# Reshaping a nanobody against a bacterial four-helix bundle

The starting nanobody sat against the helices of its target, a bacterial four-helix bundle protein, with CDR3 making most of the contacts and CDR2 reaching alongside. All structures and binding effects here were computed; none were measured.

Target: MQNNNSKEKIELKRRAYIYALDIINFIDSLDRKDFSIEIISKQLLRSATSIGANIIEAQAGSTKKDFTNFFSYALKSANESKFWLGLLRDSHKADGNKANQLLQETKELSNILGSSILTLKGKRKF

Starting nanobody: QVQLQESGGGLVQAGGSLRLSCAASEHTSSVNVGGWFRQAPGKEREFVAAIRKIDGGTYYADSVKGRFTISRDNAKRTQYLQMSSLKPEDTAVYYCAARVLYIFSRKPEDYDYWGQGTQVTVSS

The two are predicted to dock like this:
């Protein structure tokens, strides 16, 4: 899915916010007495919420370079979040169906960010 | 556990309107999206509409856009499906559903709680 106008830009920010709420809800459902869950959940929470935080920072930036840098940070955070979610799913420490739904959403966010970065780096004037 | 109960089904003539209600048990803080599905005889359960509690955002199947409206009264813990311009092909058992995740989904297997269903019959 791609979002290329101001209504779609508002939707990306909102979408990342909703995703972050679902990550919090997902983590809150895990057994945090499990040592691996505790550690991996902290990493997932940081990386997943950074996606939205960097999208917001990009929109506050004054230059194309700043905008591109923040989107690049958001993309890196999305890719990191895929790793943590995958570990929780594949180690059988989380509900597989919910982890897969979040993995799919993380992939969609990363695709939007990747497409936007390619546009900013040289295919279109911003 | 969240328990959902539908009401408001019945017989209605084509072109008519009907409002379905879905009341949730008093403990609903763990659910974030309410939905409606329907199942006609011999067919699979299909998505109709969803509403997200936190922002009131809505999502509709293409077949009902412009005719059906989903809404929610948080104080009553009730969601509604207002159906207008009803067609015979809208005849189905309508199910209220709820999901823990905030992200919308059209897939029945992604919903965590279900009502027992209410029959809607649209005569020609």
């Amino acid at each position: 899915m791609q979002n290329n106008n101001s209504k779609e830009k508002i939707e990306l920010k909102r979408r990342a916010y909703i995703y972050a709420l679902d990550i919090i809800n997902f983590i809150d459902s895990l057994d945090r007495k499990d040592f691996s869950i505790e550690i991996i959940s902290k990493q997932l929470l940081r990386s997943a919420t950074s996606i939205g935080a960097n999208i917001i920072e990009a929109q506050a930036g004054s230059t194309k370079k700043d905008f591109t840098n923040f989107f690049s940070y958001a993309l890196k955070s999305a890719n990191e979040s895929k790793f943590w979610l995958g570990l929780l799913r594949d180690s059988h420490k989380a509900d597989g169906n919910k982890a897969n739904q979040l993995l799919q959403e993380t992939k969609e966010l990363s695709n939007i960010l990747g497409s936007s970065i390619l546009t900013l780096k040289g295919k279109r004037k911003f | 556990q969240v328990q959902l109960q539908e009401s408001g089904g019945g017989l209605v003539q084509a072109g008519g309107s009907l409002r379905l209600s879905c009341a949730a048990s008093e403990h609903t803080s763990s659910v974030n999206v309410g939905g409606w599905f329907r199942q006609a005889p011999g067919k699979e359960r299909e998505f109709v509409a969803a509403i997200r509690k936190i922002d009131g955002g809505t999502y509709y199947a293409d077949s009902v856009k412009g005719r059906f409206t989903i809404s929610r009264d948080n104080a009553k813990r009730t969601q509604y499906l207002q159906m207008s311009s009803l067609k015979p092909e809208d005849t189905a058992v309508y199910y209220c559903a709820a999901r823990v995740l905030y992200i919308f989904s059209r897939k029945p297997e992604d919903y965590d709680y279900w009502g027992q269903g209410t029959q809607v019959t649209v005569s020609s």

Residues are numbered sequentially along each chain, not by an antibody scheme. Changes are always in the binder, and target residues are labelled as such.

## The charged contacts in CDR2 and CDR3

The first mutant combined I54N, D55V and D112K. I54 had grazed target I18 and L21, while D55 and D112 formed salt bridges with target R14 and K98, respectively. This set was predicted to roughly match the starting design, which remained the running best. Both bridges disappeared, but V55 and G56 made backbone hydrogen bonds to target R14, perhaps compensating.

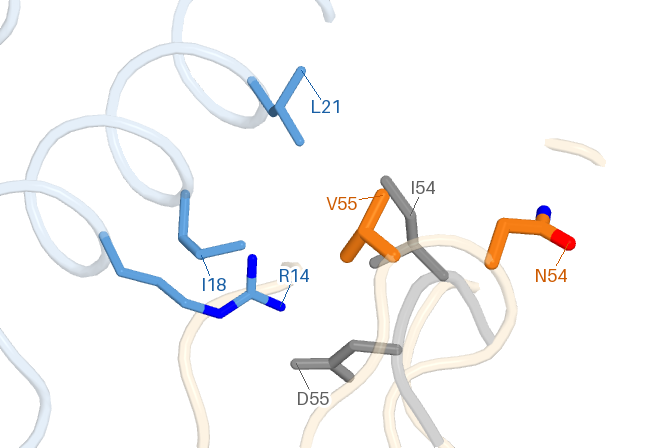
D55V and I54N near target R14, I18 and L21, with old side chains gray, new ones orange and target residues blue. Each close-up shows one of several predicted models, with close polar atoms joined by dashes; some don't hold up in repeat predictions, and the text doesn't count them.

D55K, L101Q and D112N replaced the same aspartates and a leucine lying against target D22, K98 and Q101. The complex was predicted to be far looser than with the running best. No reliable pose emerged. Lysine could repel target R14, and glutamine may suit a packing site poorly.

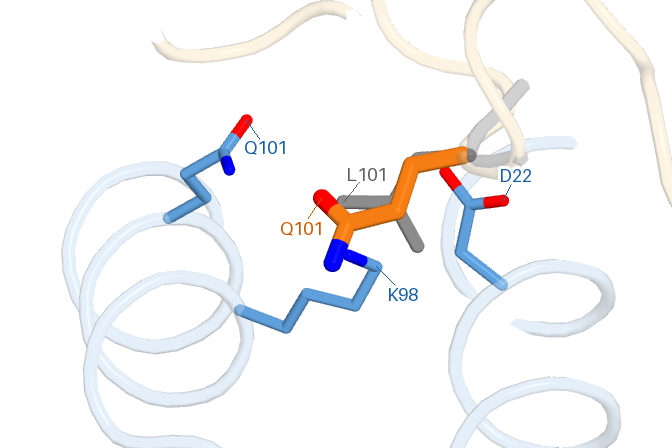
L101Q laid onto the earlier design's pose, with target D22, K98 and Q101.

D55N, L101I and D110L altered the bridge to target R14, the same leucine, and an aspartate resting on target Q101. Their computed effect was to reduce binding sharply. The binder could not be placed confidently, leaving the cause open, though isoleucine branches closer to the backbone than leucine and may fit differently.

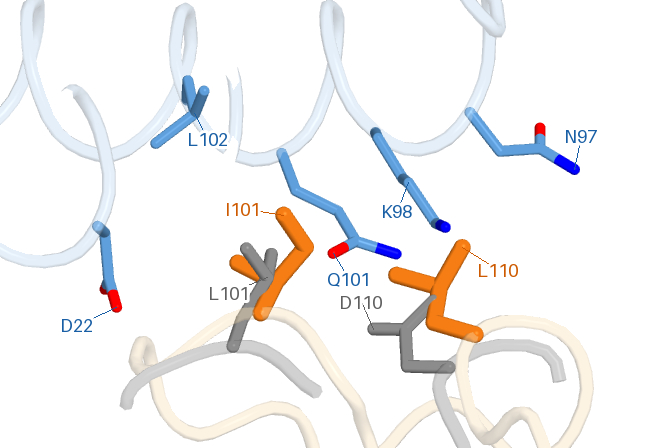
L101I and D110L with target D22, N97, K98, Q101 and L102.

## CDR3 around target D22 and Q101

Consider Y102R, D110Q and D112S. Y102 had packed against target L21 and D22, with a backbone hydrogen bond to D22; the aspartates met target Q101 and K98. Predicted affinity was neither raised nor lowered appreciably. R102 kept the tyrosine's contacts and added a salt bridge to target D22, Q110 still touched target Q101, and S112 lost its bridge. Gain and loss may have cancelled.

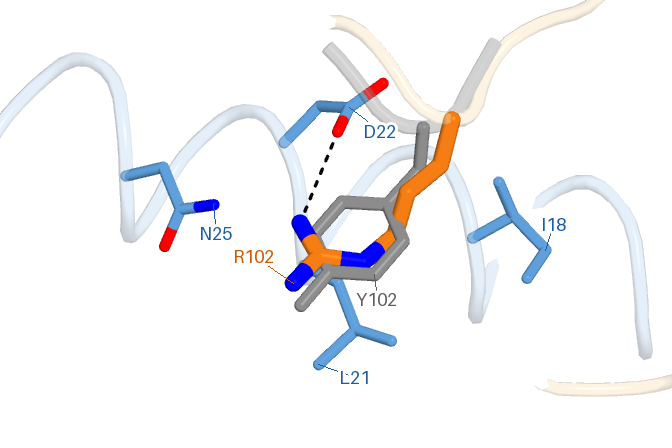
Y102R with target I18, L21, D22 and N25.

Another mutant joined Y102R to R52K and I103L. R52 had rested on target I18, and I103 on target D22 and E105, with a backbone hydrogen bond to D22. According to the prediction, this made the binder far worse at holding the target. Its placement was uncertain. Since Y102R had been tolerated in other company, suspicion fell on the two conservative changes.

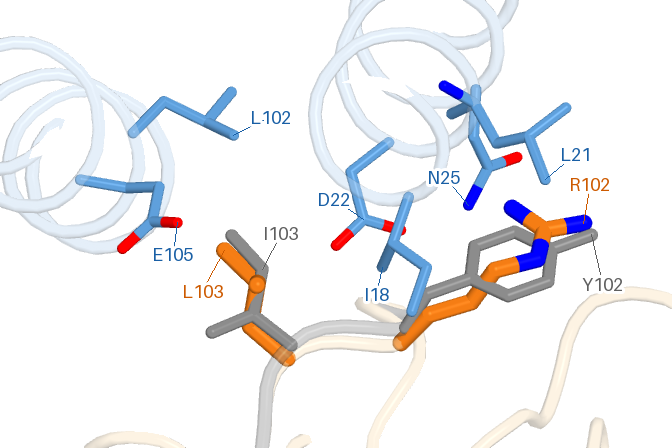
I103L and Y102R with target I18, L21, D22, N25, L102 and E105.

Y102N, F104L and D110N replaced the tyrosine on target L21 and D22, a phenylalanine without steady contact, and the aspartate on target Q101. This set underperformed the running best in the prediction. It gave no dependable pose; asparagine may be too short and polar to cover target L21.

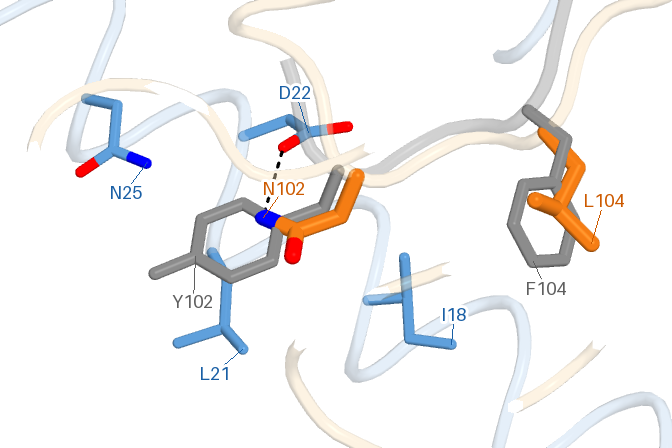
Y102N and F104L with target I18, L21, D22 and N25.

L101M and I103F changed the leucine against target D22, K98 and Q101 and the isoleucine against target D22 and E105. The modelled complex was tighter, and this mutant became the running best. Both residues kept the old contacts, while M101 also reached target L102 and F103 reached target Q101. A flexible methionine and a broad ring probably filled the space better, though their contributions were not separated.

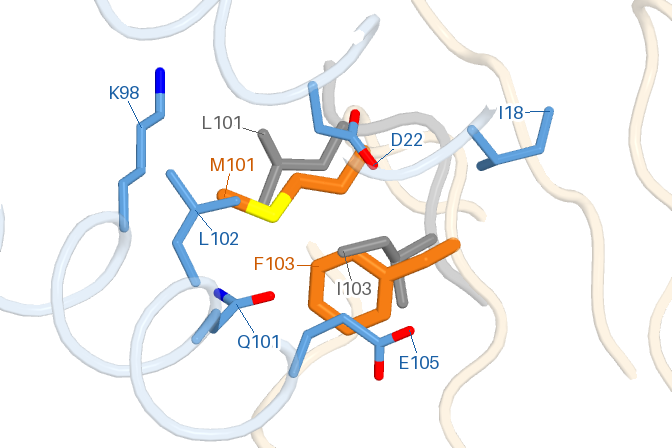
I103F and L101M with target I18, D22, K98, Q101, L102 and E105.

On that background, R99Y and D110Q changed two neighbours of target Q101: R99 hydrogen-bonded to it and D110 leaned on it. Their predicted effect was a large reduction in binding. No trustworthy pose was found. D110Q had appeared in a neutral mutant, making the loss of arginine the likelier cause.

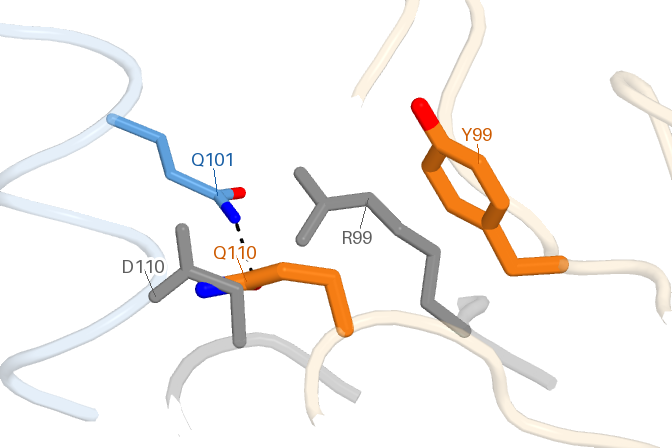
D110Q and R99Y with target Q101.

Take T28S, Y102L and D110F. T28, in CDR1, had no steady contact; Y102 covered target L21 and D22, and D110 touched target Q101. Predicted affinity was raised, and all three changes entered the running best. S28 made no steady contact either, L102 preserved the tyrosine's contacts, and F110 spanned target Q101 and Q104. That wider coverage may explain the gain, even though F103 stopped packing against target D22.

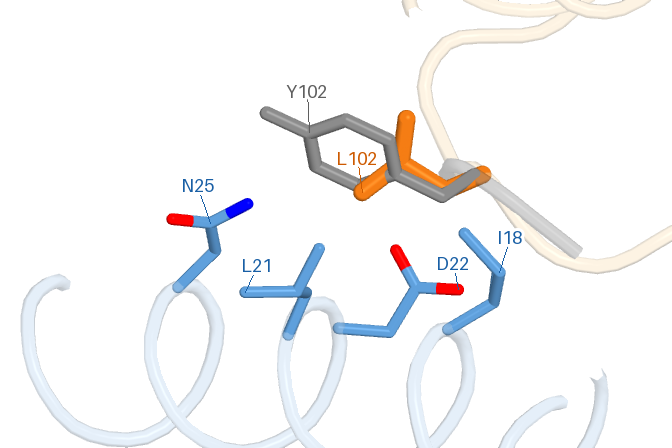
Y102L with target I18, L21, D22 and N25.

L102I and F110I then replaced the leucine on target L21 and D22 and the ring on target Q101 and Q104. The prediction made this binder far worse at holding the target. I102 traded target L21 for I18, and I110 no longer reached target Q104. Both remained hydrophobic, suggesting that shape and reach mattered.

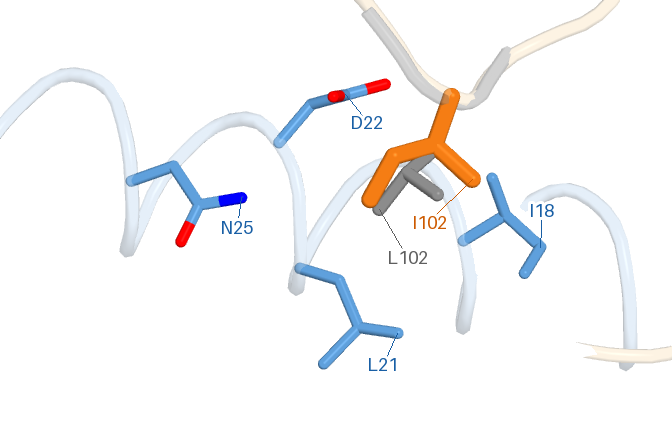
L102I with target I18, L21, D22 and N25.

## The CDR3 contacts and their neighbours

R52D and M101Q changed an arginine lying on target I18, near the like-charged target R14, and the methionine among target D22, K98, Q101 and L102. The pair was predicted to fall far short of the running best. No convincing pose resulted. Any relief of repulsion was perhaps outweighed by lost packing at either position.

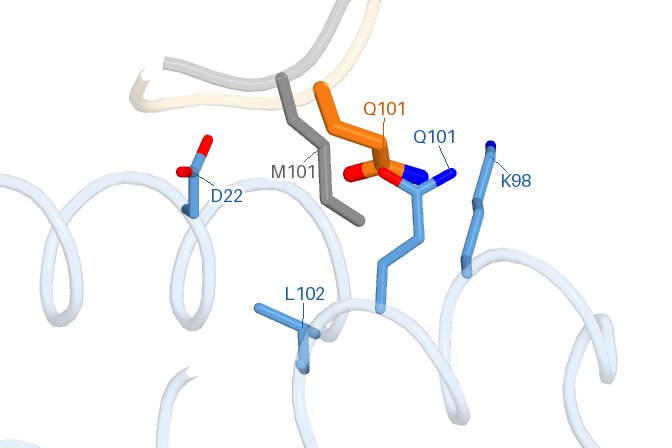
M101Q laid onto the earlier design's pose, with target D22, K98, Q101 and L102.

R52Y and F103L replaced that arginine and the ring against target Q101 and E105. The computed complex was far looser. Y52 lay on target R14 and I18, L103 exchanged target Q101 for Y19, D22 and L102, and binder Y59 hydrogen-bonded to target E11 and R14. F110 moved from target Q104 to N97. With so much gained, the contacts do not readily explain the drop.

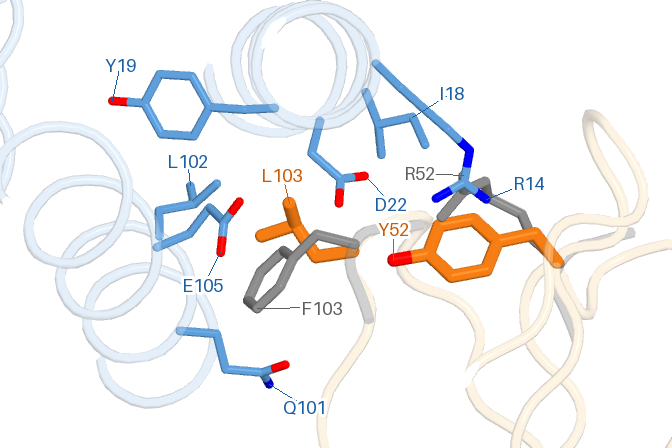
F103L and R52Y with target R14, I18, Y19, D22, Q101, L102 and E105.

R99T, K107L and F110H altered the hydrogen bond to target Q101, a lysine resting on target Q104, and the ring spanning both. Their modelled effect was to reduce binding greatly. The pose shifted: T99 and L107 only brushed the target, and M101 lost target Q101. A hydrogen bond from H110 to target Q104 and a salt bridge from D112 to target K98 apparently could not compensate.

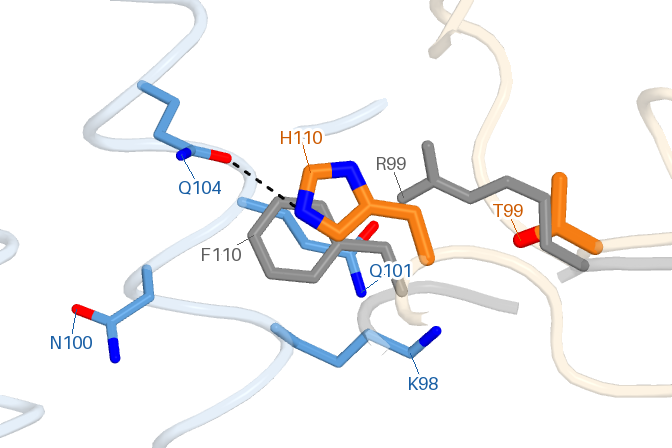
F110H and R99T with target K98, N100, Q101 and Q104.

Consider D55E and M101K, at the salt bridge to target R14 and the methionine reaching target L102. Predicted affinity was lowered steeply. The pose was unresolved. Glutamate preserved the charge, so the likelier culprit was lysine, which would bring a positive charge into a packing site beside target K98.

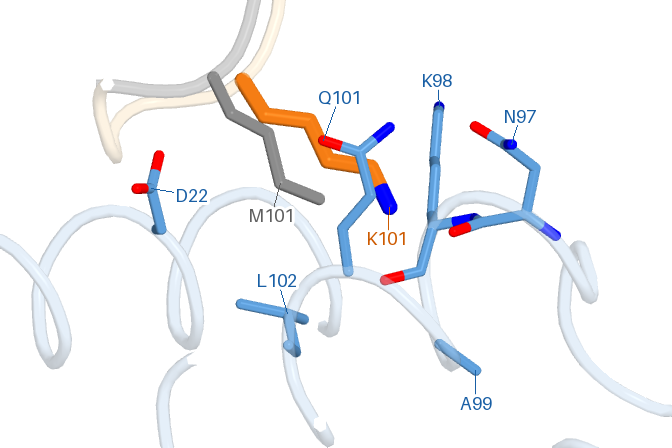
M101K laid onto the earlier design's pose, with target D22, N97, K98, A99, Q101 and L102.

D55R and F103Q replaced the same bridge and the ring on target Q101 and E105. By prediction, the binder became much worse at holding the target. R55 lay against target Y17 and I18, close to the positive R14. Q103 kept its backbone bond to target D22 but packed against target I18 instead. Repulsion and lost aromatic packing probably both contributed.

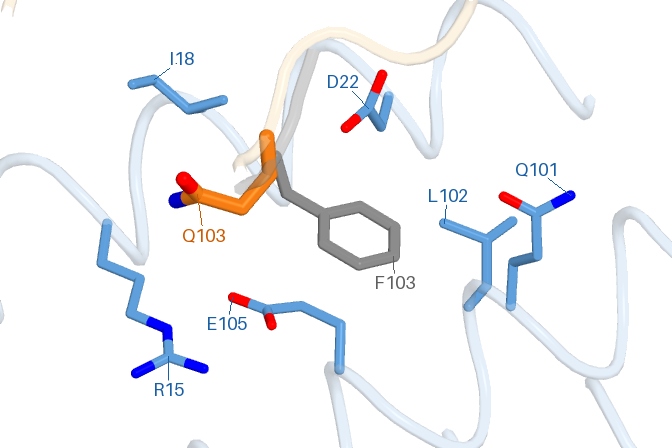
F103Q with target R15, I18, D22, Q101, L102 and E105.

R99K, L102V and F103I changed the hydrogen-bond partner of target Q101, the leucine on target L21 and D22, and the neighbouring ring. This set was predicted to underperform the running best. K99 kept the hydrogen bond, I103 added target I18 and D22, and K107 and E109 gained hydrogen bonds. However, V102 left target L21 and F110 slid from target Q104 to N100, echoing the losses seen with L102I and F110I.

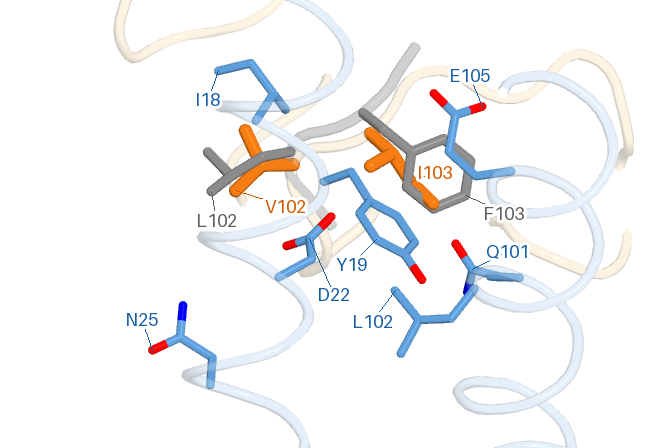
F103I and L102V with target I18, Y19, D22, N25, Q101, L102 and E105.

## What this target wants from a binder

The best design carried T28S, L101M, Y102L, I103F and D110F. It was predicted to bind far better than the start, with a confidently modelled interface.

Final nanobody: QVQLQESGGGLVQAGGSLRLSCAASEHSSSVNVGGWFRQAPGKEREFVAAIRKIDGGTYYADSVKGRFTISRDNAKRTQYLQMSSLKPEDTAVYYCAARVMLFFSRKPEFYDYWGQGTQVTVSS

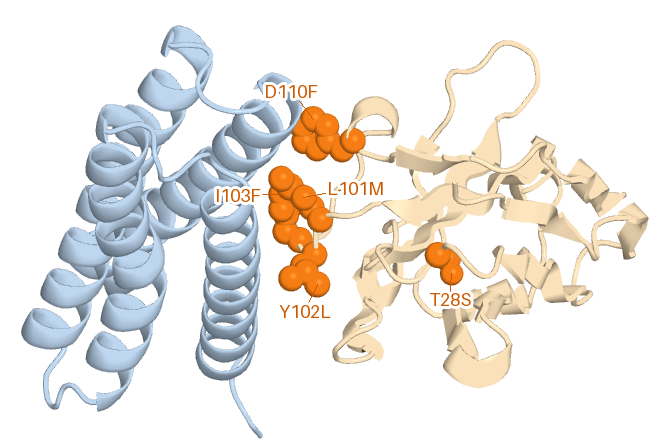
The final complex, with the target pale blue, the binder pale orange and changed side chains as orange spheres.

The predictions favor a CDR3 that holds target D22 through the backbone of positions 102 and 103 and surrounds that anchor with well-fitted side chains. They favor methionine at 101, reaching target L102; leucine at 102, covering target L21; and phenylalanines at 103 and 110, lying across target Q101 and on E105 and Q104, respectively. Even these polar target residues have carbon-rich stems on which a ring can rest.

Around that core, they favor keeping R99 for its hydrogen bond to target Q101, K107 against target Q104, R52 on target I18, and D55 opposite target R14, although valine at 55 was tolerated once. The salt bridge from D112 appeared dispensable.

They disfavor positive charge at 55, polar residues at 101, short or beta-branched residues at 102, and giving up either ring. Because every mutant combined changes, these preferences remain inferences about individual positions.